The target is a PEP-CTERM protein-sorting domain-containing protein from Massilia: MFNFKTFVKQALLAATLAFGIGNATAGPTYHVDIDTTIYSGAGSIDFWLSSFNGATGTIATVSNFTGSLGAETYRIGSVNGVLPASTKFDNSDSFSSVTHDVVLGGKFGFDVNFSGDFLTVPGFASTFSVAMFNALGEYLVQPDYLVEFSLTPVTVDDAASVTYTAARNVRVSVPEPSDLLLVMTGLGLVGFMRRRAAKAPR

The starting binder is a nanobody: EVQLVESGGGLVQAGGSLRLSCVASGIISSVMERAWYRQPPGNERDWVATIVGSEGFYADSVKGRFTVSRDNAKNTLYLQMNSLEPEDTATYYCWDNLNKIWGQGTLVTVSS

The two are predicted to dock like this:
């Protein structure tokens, strides 16, 4: 029996362990969930990748978008592909952005992967940001963005890093590697079955 | 219907400064993207600057010299252009992402 909470915990642990060996040109994929169930009506979602001049090459790839996505209404910079399938932002322009209409009141989700030279080449950082707006063009979640990823290139002393801040209605998670998934699934299943047996009701 | 009217263009010597204004005649967002573009003579329209909320983003060619800002009480977007160069000669347009509209443009000529 597969337990979702155990899977999420294993994904978090796997992200910690997976970074140690690879010099891969792609980092982990983050899953972003946005809850708009307390809102309603027309709105928009905006994604953008921004950087300083000469920032190390960085790619943000958004994929598997779910939720009530409407038409794309604006696009600028280095952006390839279309949602809901896949959209790739690269920082060859200092600002690359896509805006879509949405219908508020549901849940939205997408995957985002960060790749490119910043994983192996030092330089200036990039930022990937997501915001939603209501029909009057106000931030959906005051005062600011839904999620913002800071993409810091490798240095001589430190590995590249991906950090983020997220609004209260946003959850960010990381998928787990298959080897750790197998081990942690086995341990979780045994622990789960023992807890159910030990907590006989009444 | 919302319209955008740019103003403040004109002839200026290299090293000089201008401030462009873009006034909206209707409801605009206080936070959604608004932008400045420019079209040099005989060329395509190029991105210059974008404001999202109060945060400005700039093309490499203007970074450090230009500043985008907005006055939401006046429905106005500004572009402060300093240290102007002949290569900044263009028609400047504003863009509003809420209403998905362009202004008519204002011409900036920078003489050497």

The target's site spans strands bearing Asp46, Trp48, Tyr74, Ile76, Phe95, Ser97 and Phe133, and loops that include Ser94, Leu136, Gly137, Tyr139 and Tyr145. Numbering is sequential along each chain, not by an antibody scheme. Every structure and binding outcome here comes from prediction, not measurement.

## Step 1: Glu55

The binder's Glu55, in CDR2, hydrogen-bonds to target Tyr145. What does p.Glu55Ile do?

The variant is a far poorer predicted binder, with no reliable placement on the target. Isoleucine cannot form that side-chain bond, which may contribute.

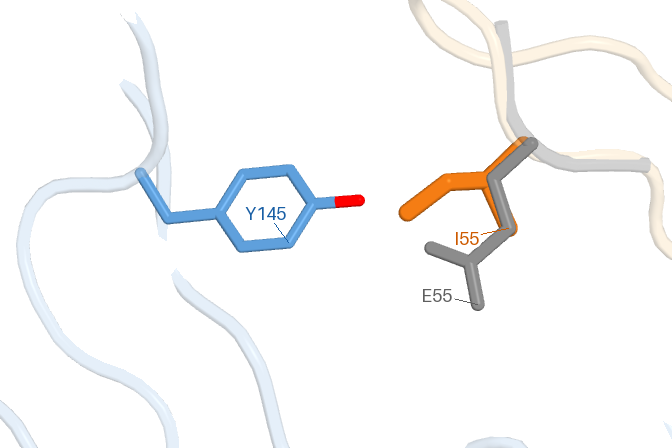
p.Glu55Ile overlaid on the earlier pose near Tyr145, with the old side chain gray, the new one orange and target residues blue. Throughout, dashed lines are the polar contacts of just the one model drawn; the text follows the consensus of the predictions, so the two can differ.

## Step 2: Met32, Glu33 and Gly53

In CDR1, Met32 rests on target Phe133 and Gly137. Glu33 sits near target Asp46, contacts Tyr74 and Phe95, and hydrogen-bonds to Ser97. CDR2's Gly53 grazes target Tyr139. How does p.Met32Lys/p.Glu33Gln/p.Gly53Arg fare?

It is a much poorer predicted binder, and its position is uncertain. No one swap can be blamed from this step alone.

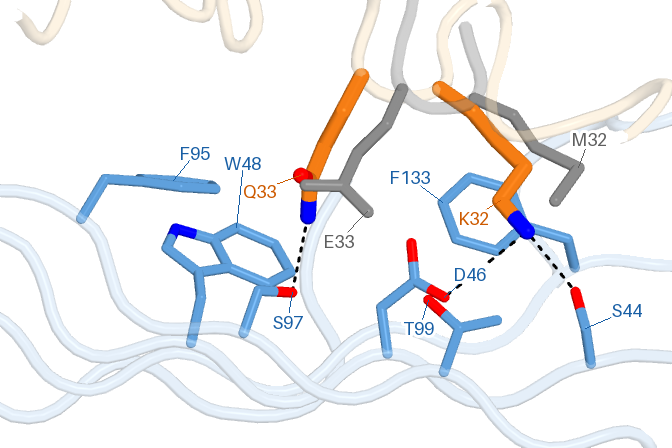
p.Glu33Gln and p.Met32Lys with target Asp46, Phe95, Ser97 and Phe133.

## Step 3: Tyr58

CDR2's Tyr58 only brushes target Ser94. What follows from p.Tyr58Asp?

This gives a better predicted binder, which becomes the current lead. Asp58's backbone hydrogen-bonds to Ser94, while the binder's Leu98 reaches target Gly137 and its Val31 leaves target Glu138. Shedding a bulky, little-used ring may let the binder settle differently.

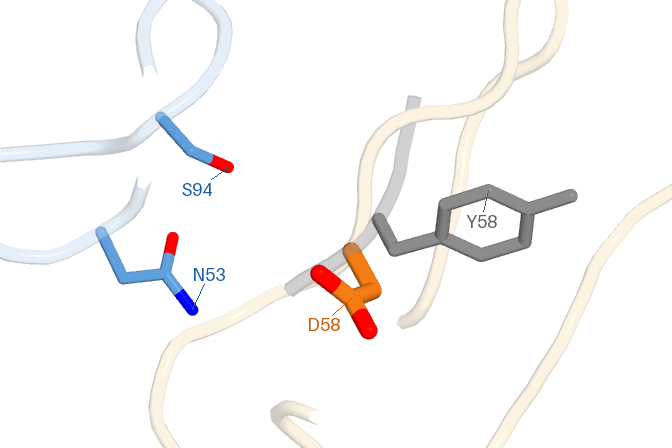
p.Tyr58Asp beside target Asn53 and Ser94.

## Step 4: Met32

Met32 lies against target Phe133 and Gly137. What happens with p.Met32Lys alone?

The result is a far poorer predicted binder than the current lead. Lys32 keeps the Phe133 contact, hydrogen-bonds to target Ser44 and forms a salt bridge with Asp46, but the binder's Glu33 loses its bond to target Ser97. The new polar contacts probably fail to repay the cost of stripping water from a charge and disturbing its neighbor.

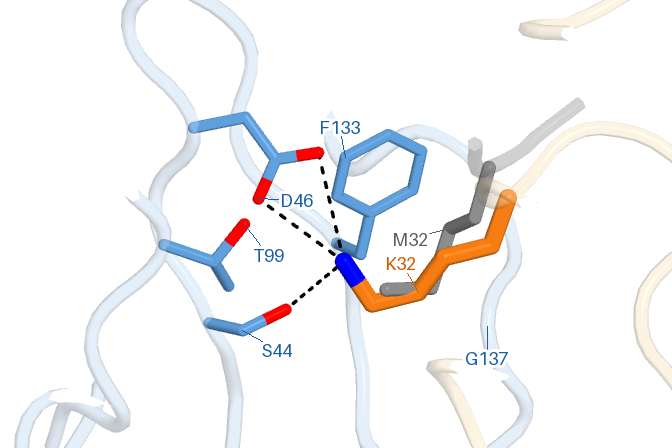
p.Met32Lys among target Ser44, Asp46, Phe133 and Gly137.

## Step 5: Ser29

CDR1's Ser29 nestles against target Gly137 and hydrogen-bonds to its backbone. What is the effect of p.Ser29Thr?

One added methyl group makes a much poorer predicted binder, with no dependable docking arrangement. Threonine retains a hydroxyl, so the likely problem is fitting a branched side chain so near the target's backbone.

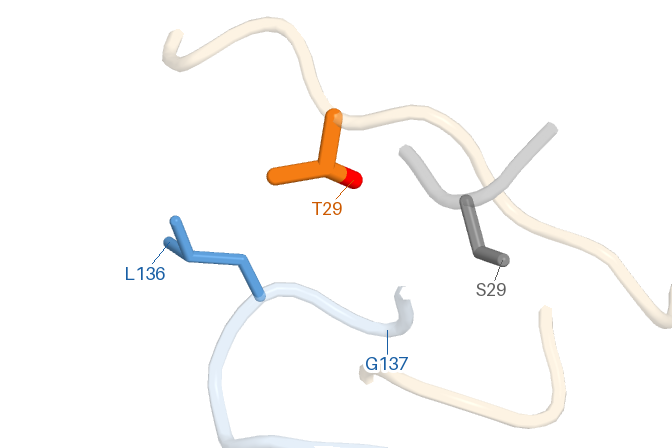
p.Ser29Thr overlaid on the earlier pose beside target Leu136 and Gly137.

## Step 6: Met32, Ala35 and Asn97

Met32 contacts target Phe133 and Gly137, and Ala35 skims target Tyr74. CDR3's Asn97 leans on that tyrosine and hydrogen-bonds to target Thr99. What comes of p.Met32Tyr/p.Ala35Trp/p.Asn97Thr?

The combination is a far poorer predicted binder and cannot be placed reliably. The added rings may crowd the interface, or threonine may miss Thr99; the effects cannot be separated.

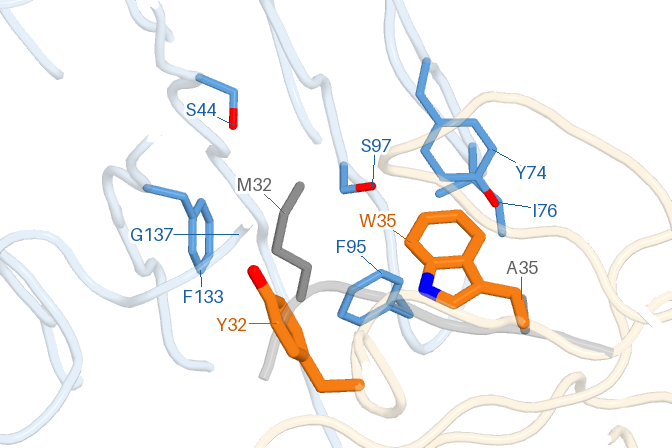
p.Met32Tyr and p.Ala35Trp overlaid on the earlier pose, with target Tyr74, Phe95 and Phe133.

## Step 7: Gly53

Gly53 makes only glancing contact with target Tyr139. How does p.Gly53Phe compare with the current lead?

It is a much poorer predicted binder, lacking a trustworthy pose. Perhaps there is no room for a large side chain, or CDR2 needs glycine's backbone freedom. Either would also fit the arginine in step 2.

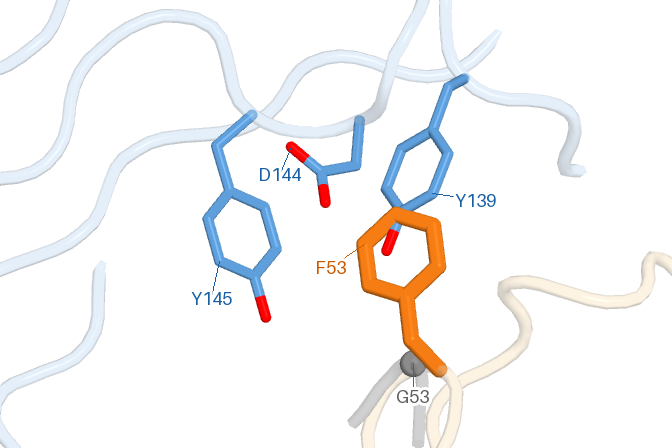
p.Gly53Phe overlaid on the earlier pose near target Tyr139, Asp144 and Tyr145.

## Step 8: Thr50

CDR2's Thr50 sits against target Phe95. What does p.Thr50Tyr bring?

A far poorer predicted binder results, with its placement unresolved. The binder's Trp47, Val52 and Phe57 already surround Phe95, so another ring probably overfills the space.

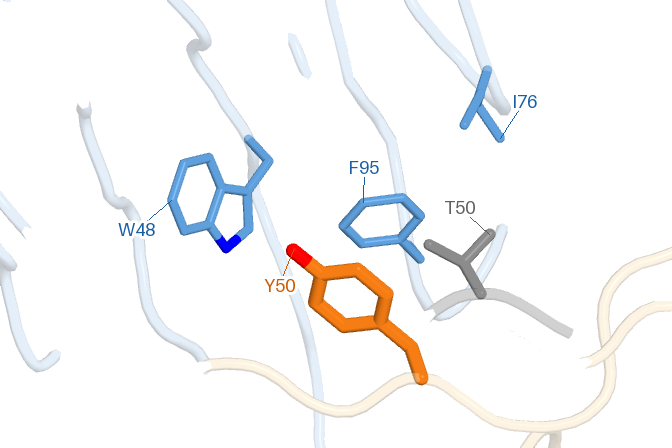
p.Thr50Tyr with target Trp48, Ile76 and Phe95.

## Step 9: Glu55, Phe57 and Asp58

Glu55 now scarcely reaches target Tyr145. Phe57 covers target Ser50 and Phe95, and Asp58's backbone bonds to Ser94. Where does p.Glu55Ile/p.Phe57Val/p.Asp58Leu lead?

This design is a much poorer predicted binder and has no convincing pose. Ile55 was already damaging alone, so the other swaps cannot be judged, though valine would offer Phe95 less surface.

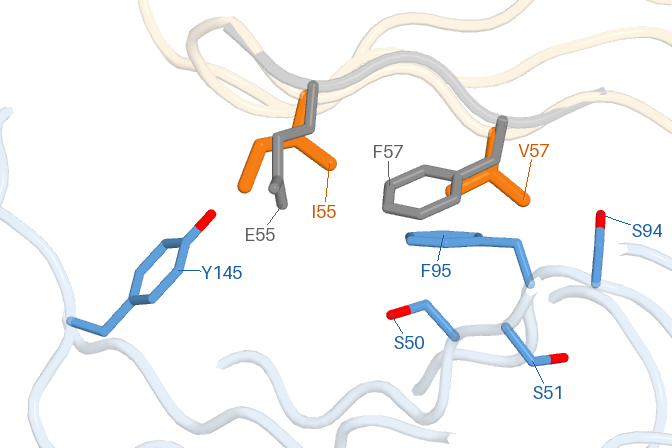
p.Phe57Val and p.Glu55Ile overlaid on the earlier pose, with target Ser50, Phe95 and Tyr145.

## Step 10: Glu33

Glu33 contacts target Phe95 and hydrogen-bonds to Ser97, close to the like-charged Asp46. What does p.Glu33Gln do by itself?

It yields a better predicted binder and takes over as the current lead. Gln33 keeps the Ser97 bond and Phe95 contact, touches target Tyr74 and hydrogen-bonds to Asp46. The neutral amide likely replaces repulsion with a hydrogen-bond donor of nearly the same shape. In step 2, its companion swaps presumably masked this benefit.

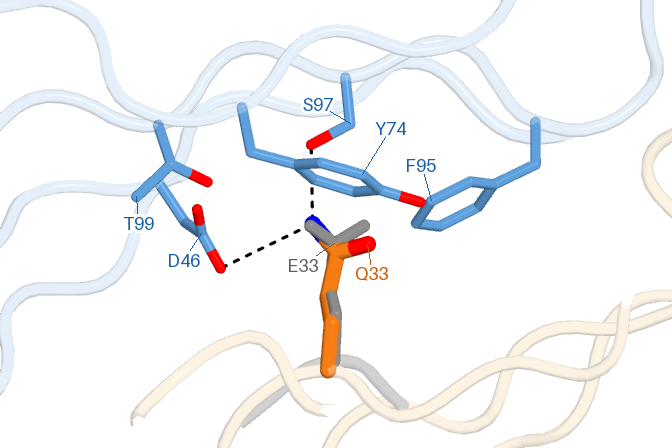
p.Glu33Gln with target Asp46, Tyr74, Phe95 and Ser97.

## Step 11: Ser30, Val31 and Leu98

In CDR1, Ser30 has no lasting target contact, and Val31 meets target Phe133 and Tyr139. CDR3's Leu98 rests on target Leu136 and Gly137. How does p.Ser30Asn/p.Val31Gly/p.Leu98Phe turn out?

The trio is a better predicted binder, and all three swaps pass into the current lead. Asn30 stays unengaged, Gly31 only grazes valine's former partners, and Phe98 keeps leucine's. The binder's Asp60 bonds to target Ser94 as Asp58's backbone lets go, and Met32 leaves target Gly137. A broader ring might cover the target loop better, but the contacts do not clearly explain the gain, and no swap is isolated.

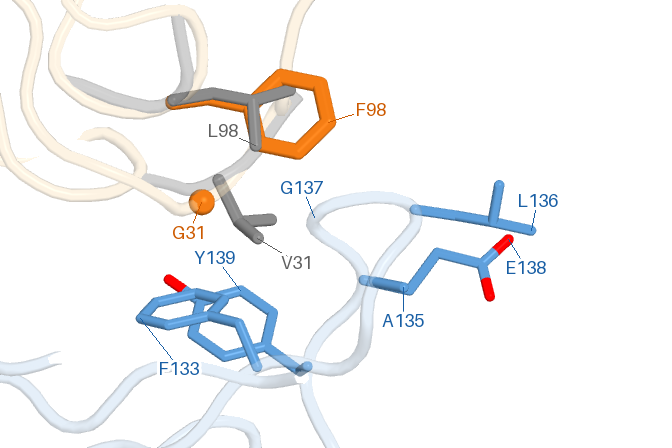
p.Leu98Phe and p.Val31Gly with target Phe133, Leu136, Gly137 and Tyr139.

## Step 12: Gln33, Thr50 and Phe57

Gln33 hydrogen-bonds to target Asp46 and Ser97, and Phe57 touches target Ser50. Both join Thr50 against target Phe95. What results from p.Gln33Met/p.Thr50Ile/p.Phe57Asn?

The variant is a far poorer predicted binder. Met33 merely contacts target Tyr74, while Ile50 adds target Ile76. Asn57 still meets Phe95 and hydrogen-bonds to Ser50 and the backbones of target Ser51 and Ser94. The binder's Asn30 gains bonds to the backbones of target Gly137 and Tyr139, but Trp47 loses Phe95 and Asp60 loses Ser94. The new bonds apparently cannot replace Gln33's pairing and the aromatic cover on Phe95, though the blame cannot be divided.

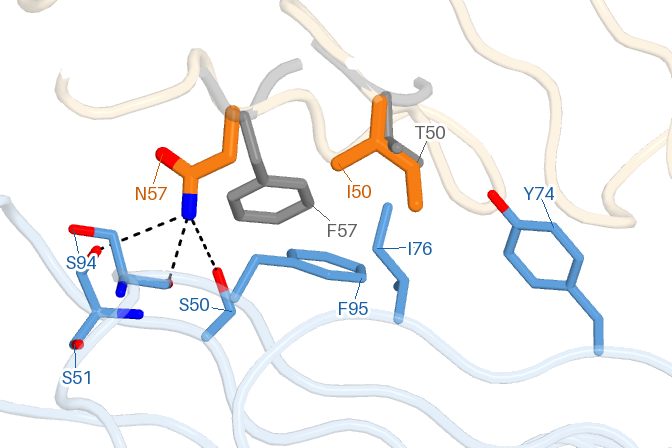
p.Phe57Asn and p.Thr50Ile with target Ser50, Ile76, Ser94 and Phe95.

## Step 13: Trp95

CDR3's Trp95 lies on target Tyr74. What does p.Trp95Tyr change?

It is about as good a predicted binder as the current lead, which keeps tryptophan. Tyr95 makes the same contact, suggesting that either aromatic ring serves.

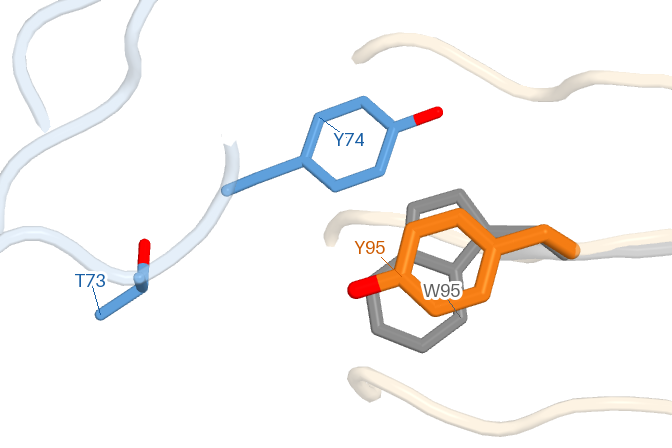
p.Trp95Tyr beside target Thr73 and Tyr74.

## Step 14: Ser29, Val52 and Asp58

Ser29 bonds to target Gly137's backbone, CDR2's Val52 sits against target Trp48 and Phe95, and Asp58 now just brushes target Ser94. How does p.Ser29Thr/p.Val52Glu/p.Asp58Tyr perform?

It is a much poorer predicted binder, and the pose moves. Thr29 meets target Glu138 instead of Gly137, while Tyr58 hardly reaches Ser94. Glu52 keeps Trp48 and bonds through its backbone to target Tyr145, but leaves Phe95 and approaches Asp46. The binder's Gln33 loses its bonds to Asp46 and Ser97, and its Tyr37 loses one to target Tyr74. Repulsion from Asp46 is plausible, but Thr29 was already costly alone, and Tyr58 undoes an earlier gain.

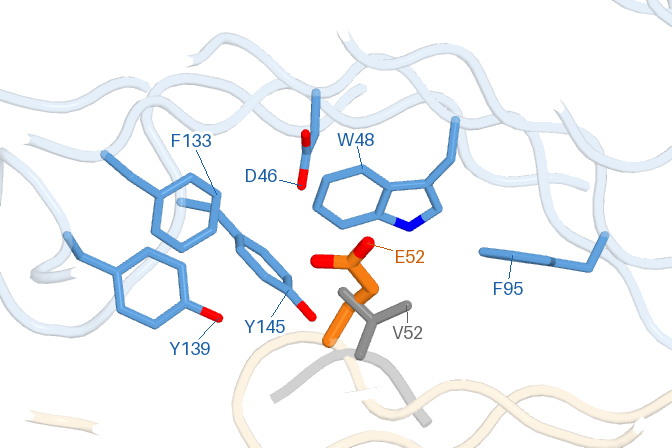
p.Val52Glu with target Asp46, Trp48, Phe95 and Tyr145.

## Step 15: Ser29, Gly31 and Asp58

Ser29 holds target Gly137's backbone, Gly31 skims target Phe133 and Tyr139, and Asp58 grazes target Ser94. What is the outcome of p.Ser29Leu/p.Gly31Ile/p.Asp58Thr?

These swaps make a far poorer predicted binder. Ile31 spreads across target Phe133, Gly137, Glu138 and Tyr139, Thr58's backbone bonds to Ser94, and the binder's Phe98 reaches target Ala135. However, Leu29 has no stable contact, and the binder's Asp60 releases Ser94. Losing serine's close fit is a likely cause, consistent with step 5 but not isolated here.

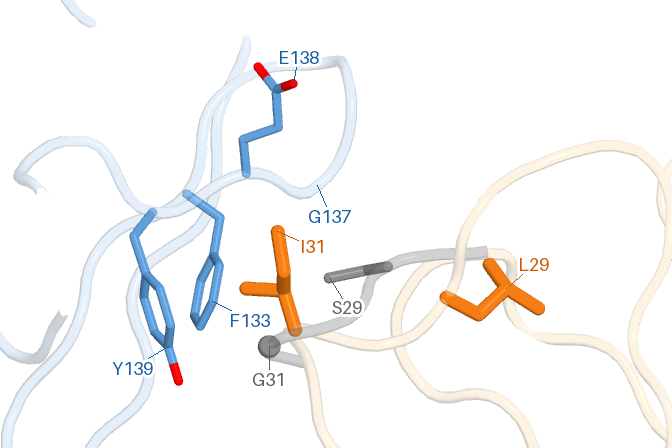
p.Gly31Ile and p.Ser29Leu with target Phe133, Gly137, Glu138 and Tyr139.

## What the target wants

The best design comes from step 11 and carries p.Ser30Asn/p.Val31Gly/p.Glu33Gln/p.Tyr58Asp/p.Leu98Phe. It is a far better predicted binder than the start, with a confidently modelled interface.

Its sequence is: EVQLVESGGGLVQAGGSLRLSCVASGIISNGMQRAWYRQPPGNERDWVATIVGSEGFDADSVKGRFTVSRDNAKNTLYLQMNSLEPEDTATYYCWDNFNKIWGQGTLVTVSS

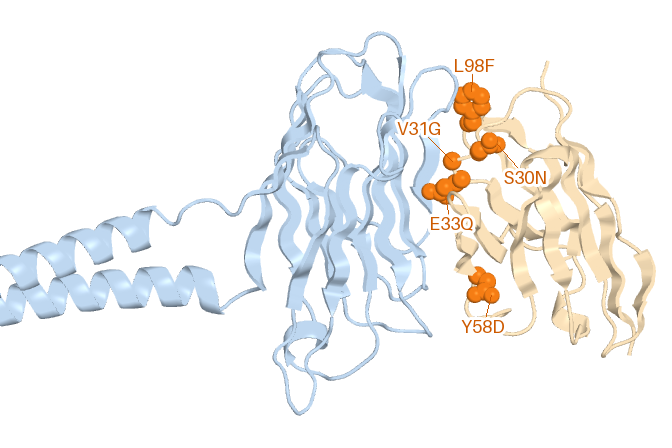
The final complex, with the target pale blue, the binder pale orange and side chains that differ from the start as orange spheres.

The predictions favor a binder that surrounds target Phe95 with aromatic Trp47 and Phe57 and compact Thr50 and Val52. Target Tyr74 takes an aromatic ring at binder position 95, with support from Tyr37 and Asn97. Target Asp46 and Ser97 suit a neutral amide at 33, Phe133 suits methionine at 32, and the Gly137 backbone suits a small serine at 29.

Aspartate is preferred to tyrosine at binder position 58, while Asn30, Gly31 and Phe98 are supported only as a set. Glu55 is worth keeping over isoleucine, although its final contacts, which place it near the like-charged target Glu148, do not explain why.

The predictions disfavor acids near target Asp46, lysine at binder position 32, large rings at 50 or 53, and anything bulkier than serine at 29. Added contacts do not by themselves make a better predicted binder, especially when existing ones are lost in exchange.